Side-chain replacements in a minibinder against archaemetzincin

The target is archaemetzincin from Hadesarchaea archaeon.

Target sequence: MLIKIVCVGDVSLDLGEVGRGILGRLRPPLSGFVAGGRVDPPAGAYDERRGQYDGNAFLRSLLNLAGERILGVTELDLFTPGLNFIFGIAQCPGRAAVVSLNRLKPEFYGLPPDRGLLLERAVKECVHEIGHTFGLGHCGRKVCVMSFSNSVGDVDRKMSELCGECRTRLLAHA

Starting binder sequence: MKLRIVFKVGDEIVKEEYEVSDDNEEIEKLVKKRLKDVRKKYGDDGWLIVELWFIEGDDELLADLANQDR

A model of the two together, with the target as the first chain:
């Protein structure tokens, strides 16, 4: 199947590189990607108290787009009610997911820009959220890309690959 | 709308479901209260994984969130 990769707001990261990284980990069941579309953040998603955007609203807005599988990528900082922030949100199972690069950027932590590291982190979190769209939950194997990440440090410590068990489950849902 | 909150503390998994309105303040207040109560029961030293599921019929959204502050 094809995955559509859409920017929500302005995104400086090369979505072609993101898409190739995703395919390298999820083919099969993915056969290709379409990248380069952009949409505005949905109206009413910004919470001025937090200085953040409601991730639920971002995800729901993507469901208006045509396509079998849709991944939104944003540089805007996302939350869900009751939580301080999120790296992403997805239907589980379903057709749509969103990843925020905001807290994956080294700059967020006071470090110099590092596009290679940002790309590596983005691919991990994109593969993770797409895994949810295929009905995968969180994996107990900490090196599996489907493992739960508490912080960007956890993202860095896991691999970008599904473990064998998660791969078998993903293909059974595909 | 249903809100499912899944707490994972070590080997323990606690699942709770609530009927909520589509009101961010109501949901935030509920989740914060439940986080506070669960942290009190299991202590501050344990790490806590929280999953939030927003459920309307067959549409289930999963927010990937960790214990972000300790």
């Amino acid at each position: 199947m094809l995955i559509k990769i859409v920017c929500v707001g302005d995104v400086s990261l090369d979505l072609g590189e993101v898409g190739r990284g995703i395919l390298g980990r999820l083919r099969p069941p993915l056969s290709g990607f379409v990248a380069g579309g952009r949409v505005d953040p949905p109206a009413g998603a910004y919470d001025e108290r937090r200085g953040q955007y409601d991730g639920n609203a971002f995800l729901r807005s993507l469901l208006n787009l045509a396509g079998e599988r849709i991944l939104g990528v944003t540089e805007l900082d996302l939350f869900t009610p009751g939580l301080n922030f999120i790296f992403g949100i997805a239907q589980c199972p379903g057709r749509a997911a969103v990843v925020s690069l905001n807290r994956l950027k080294p700059e967020f932590y006071g470090l110099p820009p590092d596009r290679g590291l940002l790309l590596e982190r983005a691919v991990k979190e994109c593969v993770h959220e797409i895994g949810h769209t295929f009905g995968l939950g969180h994996c107990g194997r900490k090196v599996c890309v489907m493992s739960f990440s508490n912080s960007v440090g956890d993202v860095d410590r896991k691999m970008s690959e599904l473990c064998g068990e998660c791969r078998t489950r993903l293909l059974a849902h595909a | 709308m249903k809100l499912r909150i899944v707490f994972k503390v070590g080997d323990e998994i606690v699942k709770e479901e609530y009927e909520v309105s589509d009101d961010n303040e109501e949901i935030e207040k509920l989740v914060k209260k439940r986080l506070k109560d669960v942290r009190k029961k299991y202590g501050d030293d344990g790490w806590l994984i929280v999953e939030l599921w927003f459920i309307e019929g067959d549409d289930e959204l999963l927010a990937d969130l960790a214990n972000q502050d300790r």

All structures and binding outcomes described here are computed predictions, not measurements.

1. The first mutant has tryptophan in place of binder Ile27 and asparagine in place of Leu62. Against the parent sequence, meaning the best design so far, it likely loses heavily on binding. Ile27 rests on target Pro81, while Leu62 pairs its backbone with target Ala90 and lies against His132. The mutant cannot be placed reliably, and either the added bulk or the lost hydrophobic contact could be responsible.

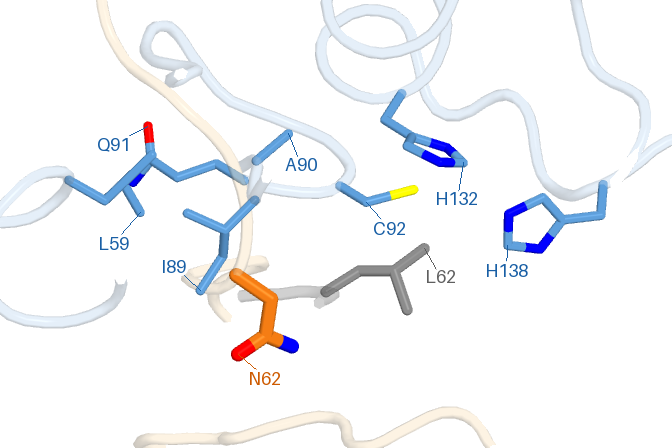
Asparagine in place of Leu62, overlaid on the parent's pose near target Ala90 and His132, with the old side chain gray, the new one orange and target residues blue. Only one of the repeated predictions is pictured each time, with dashes for its possible hydrogen bonds; a bond that most other predictions lack is treated as absent in the text.

2. As a variant of the parent sequence, the mutant with glutamine in place of Ala66 is a stronger predicted binder. Alanine only grazes target Ser149 and Asn150. Glutamine reaches Phe85, Ile86 and Phe87 and hydrogen-bonds to the Ser149 backbone, so its length and amide tip probably both help. This mutant becomes the parent.

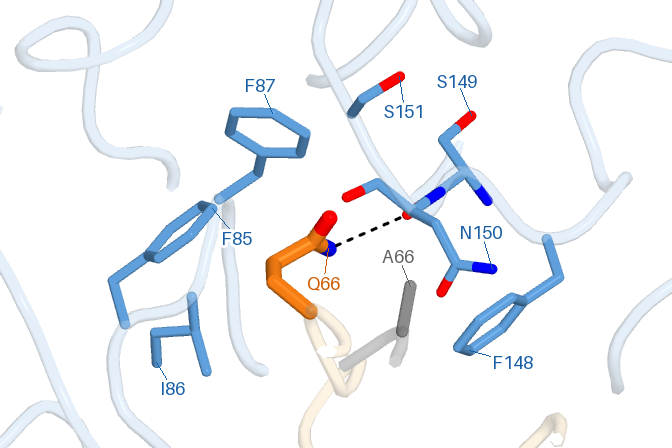
Glutamine in place of Ala66, with target Phe85, Ile86, Phe87 and Ser149.

3. With asparagine in place of Ile49, the binder likely ranks far below the parent sequence and is dropped. Isoleucine makes only marginal contact with target Phe148, which does little to explain why this mutant has no dependable binding pose.

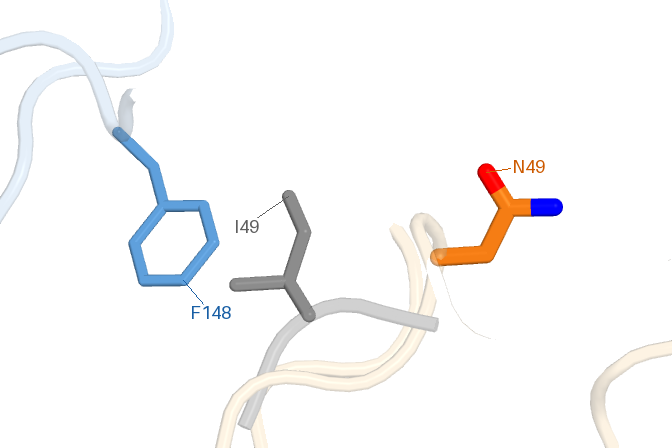
Asparagine in place of Ile49, overlaid on the parent's pose beside target Phe148.

4. For this binder, methionine in place of Leu52, glutamine in place of Phe54, lysine in place of Glu56 and lysine in place of Leu61 are together predicted to hinder binding severely. In the parent, Leu52 meets target Leu83, Phe54 covers Asn56, Thr80 and Pro81, and Leu61 contacts Asn56, Leu59 and Gln91. Glu56 just reaches target Arg60. The mutant's placement is uncertain. Making two hydrophobic contact residues polar is a plausible cause, although no replacement is isolated.

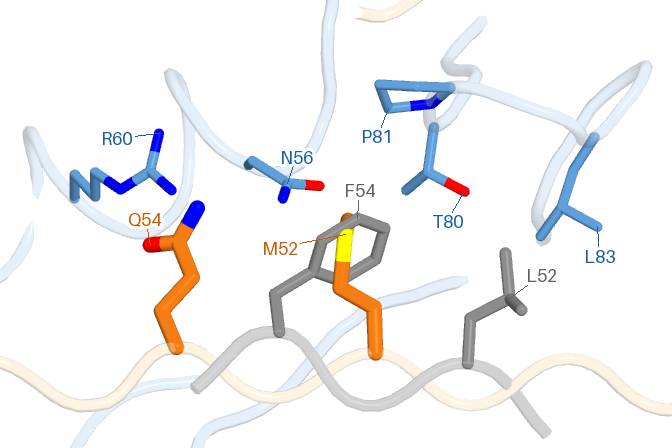
Methionine in place of Leu52 and glutamine in place of Phe54, overlaid on the parent's pose near target Thr80, Pro81 and Leu83.

5. Against the parent sequence, phenylalanine in place of Leu35 with glycine in place of Asp64 likely ties on binding. Position 35 has no lasting target contact in either form. Asp64 hydrogen-bonds to target His128, His132 and His138 but sits near the like charge of Glu129. Glycine makes a backbone hydrogen bond with target Gly88, and binder Leu65 gains contact with Ser149. Relief of repulsion may offset the lost histidine bonds. The parent is retained.

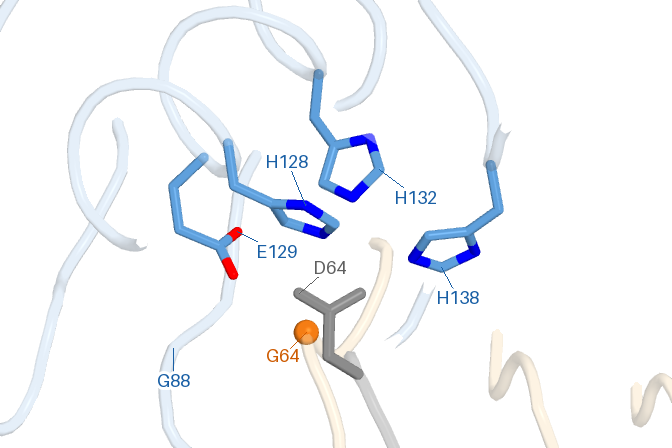
Glycine in place of Asp64, with target Gly88, His128, Glu129, His132 and His138.

6. The mutant with serine in place of Gln68 is a much weaker predicted binder than the parent sequence. Gln68 lies against target Asn84, and with serine no reliable complex emerges. That single contact does not readily account for so large a loss.

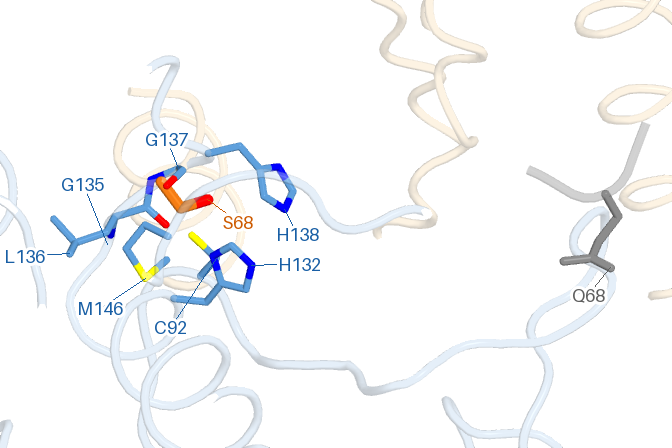
Serine in place of Gln68, overlaid on the parent's pose, with target Cys92, His132 and His138.

7. With arginine in place of Asn24, valine in place of Leu35, alanine in place of Leu52 and methionine in place of Phe54, the binder likely ranks far below the parent sequence. Asn24 hydrogen-bonds to target Asp54 and, like Phe54, touches Pro81. Leu52 contacts target Leu83, whereas Leu35 is away from the interface. No trustworthy pose results, perhaps because several neighboring contacts are disturbed at once.

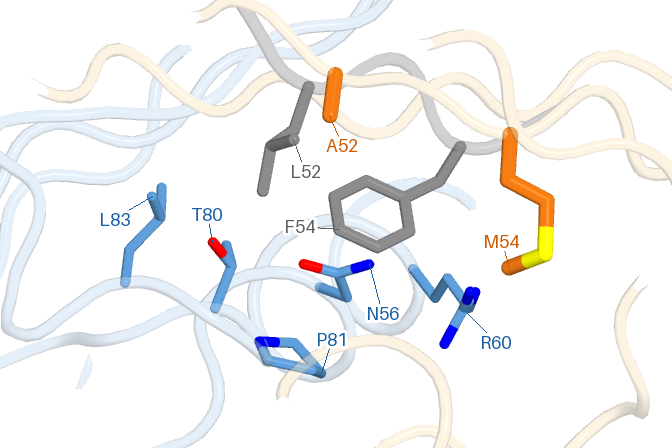
Methionine in place of Phe54 and alanine in place of Leu52, overlaid on the parent's pose near target Asn56, Pro81 and Leu83.

8. For this binder, glutamate in place of Trp47 with serine in place of Leu65 is predicted to help binding. Trp47 has no persistent contact in the parent, whereas glutamate forms a salt bridge with target Lys142. Serine keeps leucine's contacts with target Leu83 and Phe148, although binder Gln66 loses Ile86. The new charge pair is a plausible source of the gain, but it is not tested alone. Both replacements are carried forward.

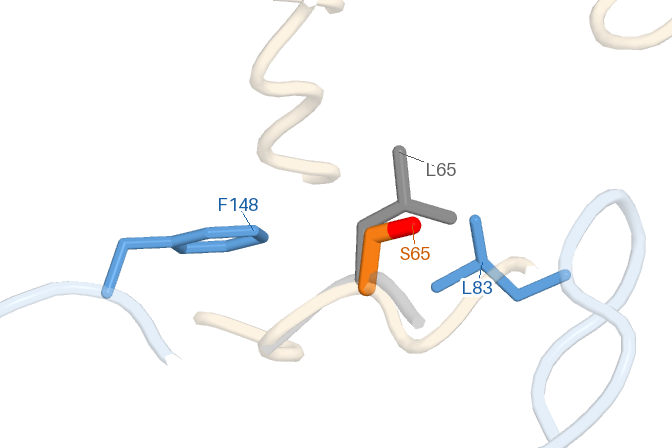
Serine in place of Leu65, with target Leu83 and Phe148.

9. Against the parent sequence, asparagine in place of Ile49 with phenylalanine in place of Leu61 likely wins on binding. Asn49 stays against target Phe148 and adds a hydrogen bond to Asn150. The larger ring at 61 keeps target Leu59, Arg60, Ile89 and Gln91 and adds Asn56 and Leu63, apparently filling this patch more completely. Binder Lys8 and Glu51 also gain Phe148, while Ser65 loses Leu83. Asn49 alone fared badly in mutant 3, so its effect seems to depend on the surrounding sequence. Both replacements are kept.

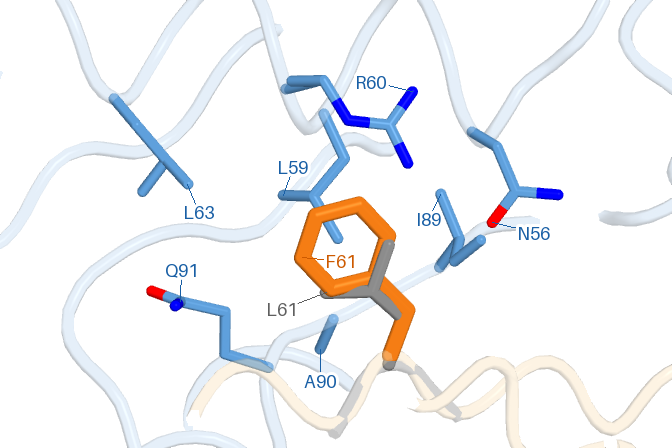
Phenylalanine in place of Leu61, with target Asn56, Leu59, Arg60, Leu63, Ile89 and Gln91.

10. The mutant with aspartate in place of Glu25, isoleucine in place of Val50, lysine in place of Glu60 and serine in place of Asp64 is a stronger predicted binder than the parent sequence. Asp25 brushes target Arg49, Ile50 brushes Leu83 and Phe148, and Lys60 preserves the backbone bond with Cys92. Of aspartate's three histidine bonds, Ser64 keeps only that to target His138, but it contacts Phe148 and places no negative charge beside Glu129. This trade may help, though the four replacements cannot be separated. All enter the parent.

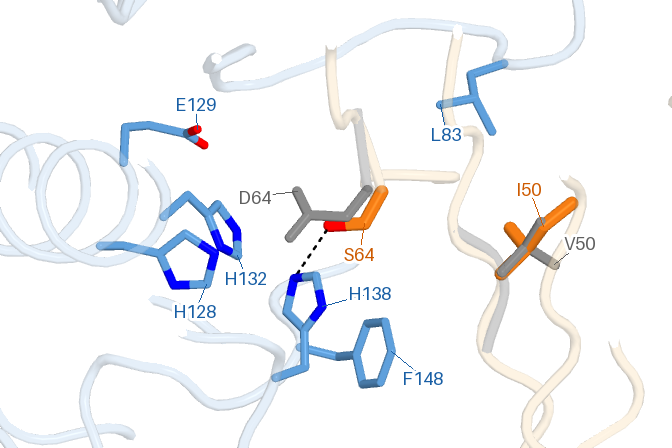
Serine in place of Asp64 and isoleucine in place of Val50, with target Leu83, Glu129, His138 and Phe148.

11. With tyrosine in place of Lys60, the binder likely ranks alongside the parent sequence, which is retained. Both residues bond to target Cys92 through the backbone, which probably explains the tolerance for different side chains. Binder Phe61 loses contact with target Ile89 at no evident cost.

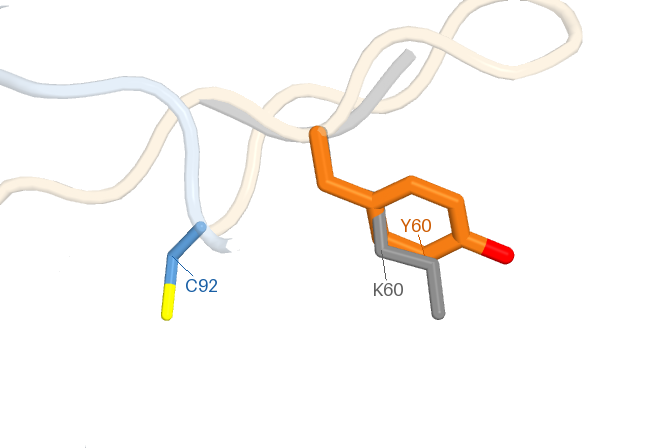
Tyrosine in place of Lys60, with target Cys92.

12. For this binder, asparagine in place of Gln68 is predicted to be binding-neutral and is not adopted. Glutamine now only skims target Asn84, and asparagine skims Asn84 and Phe85. Keeping an amide may matter, given mutant 6, but serine was tried in a different parent.

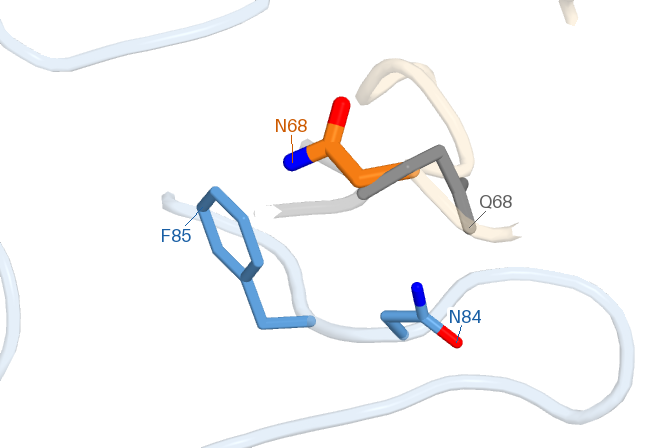
Asparagine in place of Gln68, with target Asn84 and Phe85.

13. Against the parent sequence, valine in place of Ile50 with methionine in place of Asn67 likely ties on binding. Valine gives up a faint contact with target Leu83, methionine rests on Phe85 as asparagine does, and binder Glu28 gains Pro81. The interface changes little, and the parent stands.

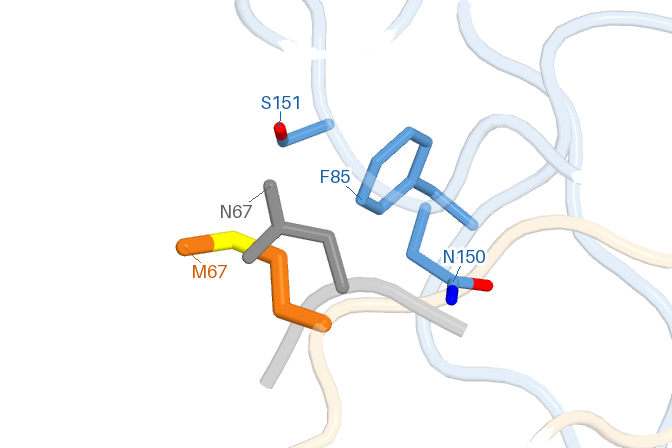
Methionine in place of Asn67, with target Phe85, Asn150 and Ser151.

14. The mutant with alanine in place of Asp25, glycine in place of Glu47, tyrosine in place of Glu51 and arginine in place of Phe54 is a much weaker predicted binder than the parent sequence. Ala25 loses a slight contact with target Arg49, Gly47 loses the Lys142 salt bridge, and Tyr51 still touches His138 but no longer hydrogen-bonds to it. Arg54 hydrogen-bonds to target Asn56, yet leaves Thr80 and Pro81 and brings a positive charge near Arg60. Binder Lys8, Lys32 and Leu52 also shed contacts. Any of these changes could contribute.

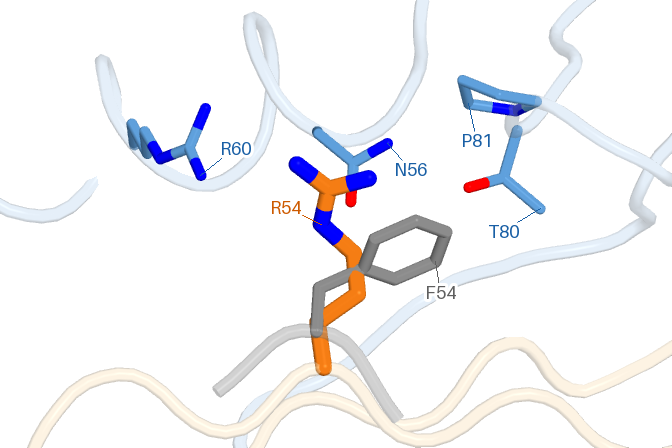
Arginine in place of Phe54, with target Asn56, Arg60, Thr80 and Pro81.

15. With lysine in place of Asp59, the binder likely ranks level with the parent sequence, which is again retained. A glancing contact with target Gln91 gives way to packing against Leu63, and binder Gln68 gains Leu83. Charge at this position appears to matter little.

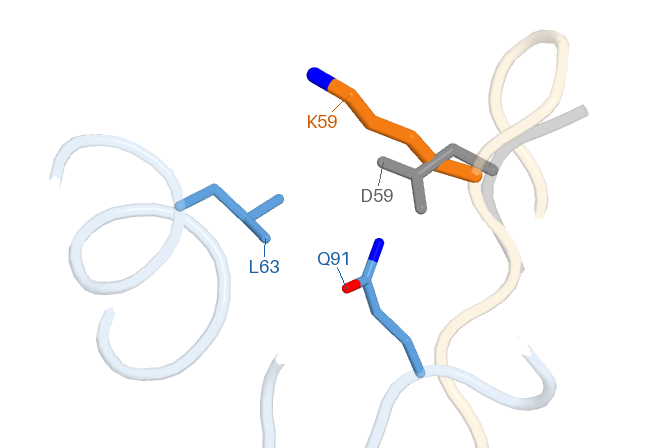
Lysine in place of Asp59, with target Leu63 and Gln91.

16. For this binder, leucine in place of Asn49 with glutamine in place of Ala63 is predicted to hinder binding greatly. Leucine keeps target Phe148 but cannot hydrogen-bond to Asn150. Alanine sits against target Ile89, whereas glutamine contacts Leu83 instead, suggesting limited room. Binder Lys32 loses its bond to target Asn84 and Leu52 loses Gly82, and new contacts elsewhere do not compensate. Since earlier parents accommodate a hydrophobic residue at 49, Gln63 is the likelier cause, though it is not isolated.

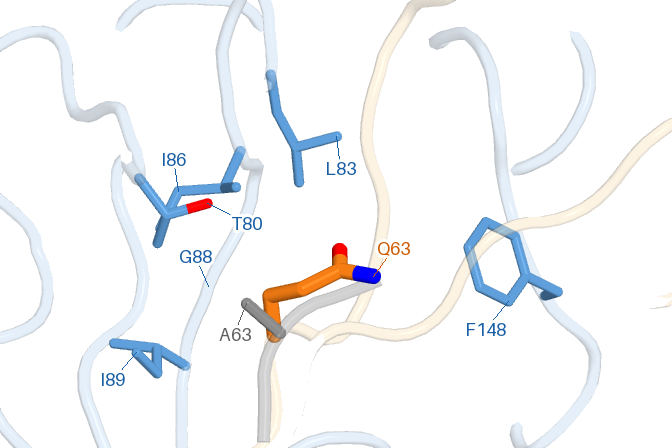
Glutamine in place of Ala63, with target Leu83, Gly88 and Ile89.

The best design overall is mutant 10, which accumulates the replacements from mutants 2, 8, 9 and 10 and is predicted to bind far better than the starting sequence.

Final binder sequence: MKLRIVFKVGDEIVKEEYEVSDDNDEIEKLVKKRLKDVRKKYGDDGELNIELWFIEGDDKFLASSQNQDR

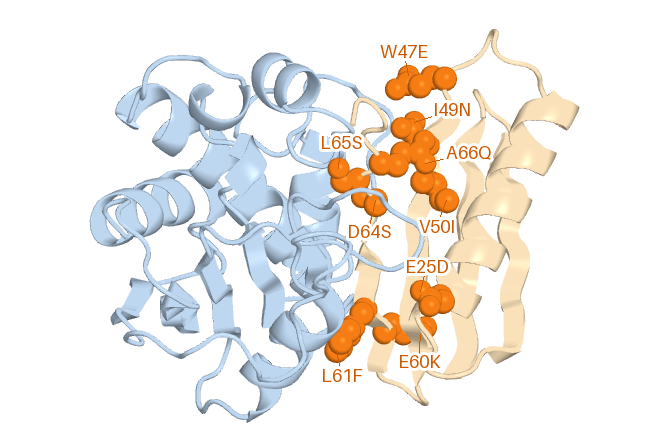
The final complex, with the target pale blue, the binder pale orange and side chains that differ from the start as orange spheres.

The predictions favor a binder strand that pairs with target Ala90 and Cys92 through the backbone of positions 62 and 60, the latter accepting varied side chains. Hydrophobic residues surround this pairing: Phe61 against target Leu59, Leu63 and Ile89, Leu62 on His132, a small Ala63 on Ile89, Phe54 over Thr80 and Pro81, and Leu52 on Leu83. The binder helix adds Ile27 on target Pro81.

The favored polar partners are Glu47 for target Lys142, Glu28 for Arg50, Asn24 for Asp54, and Glu51 and a small, neutral Ser64 for His138. Asn49 suits target Asn150 only in the later sequence context. Glutamine is favored over alanine at 66, although its initial contacts are not prominent in the final complex.

The predictions argue against serine at 68 and, on evidence from combined replacements only, against giving up Phe54, shrinking Leu52, enlarging Ile27 or Ala63, or placing polar side chains at 61 and 62.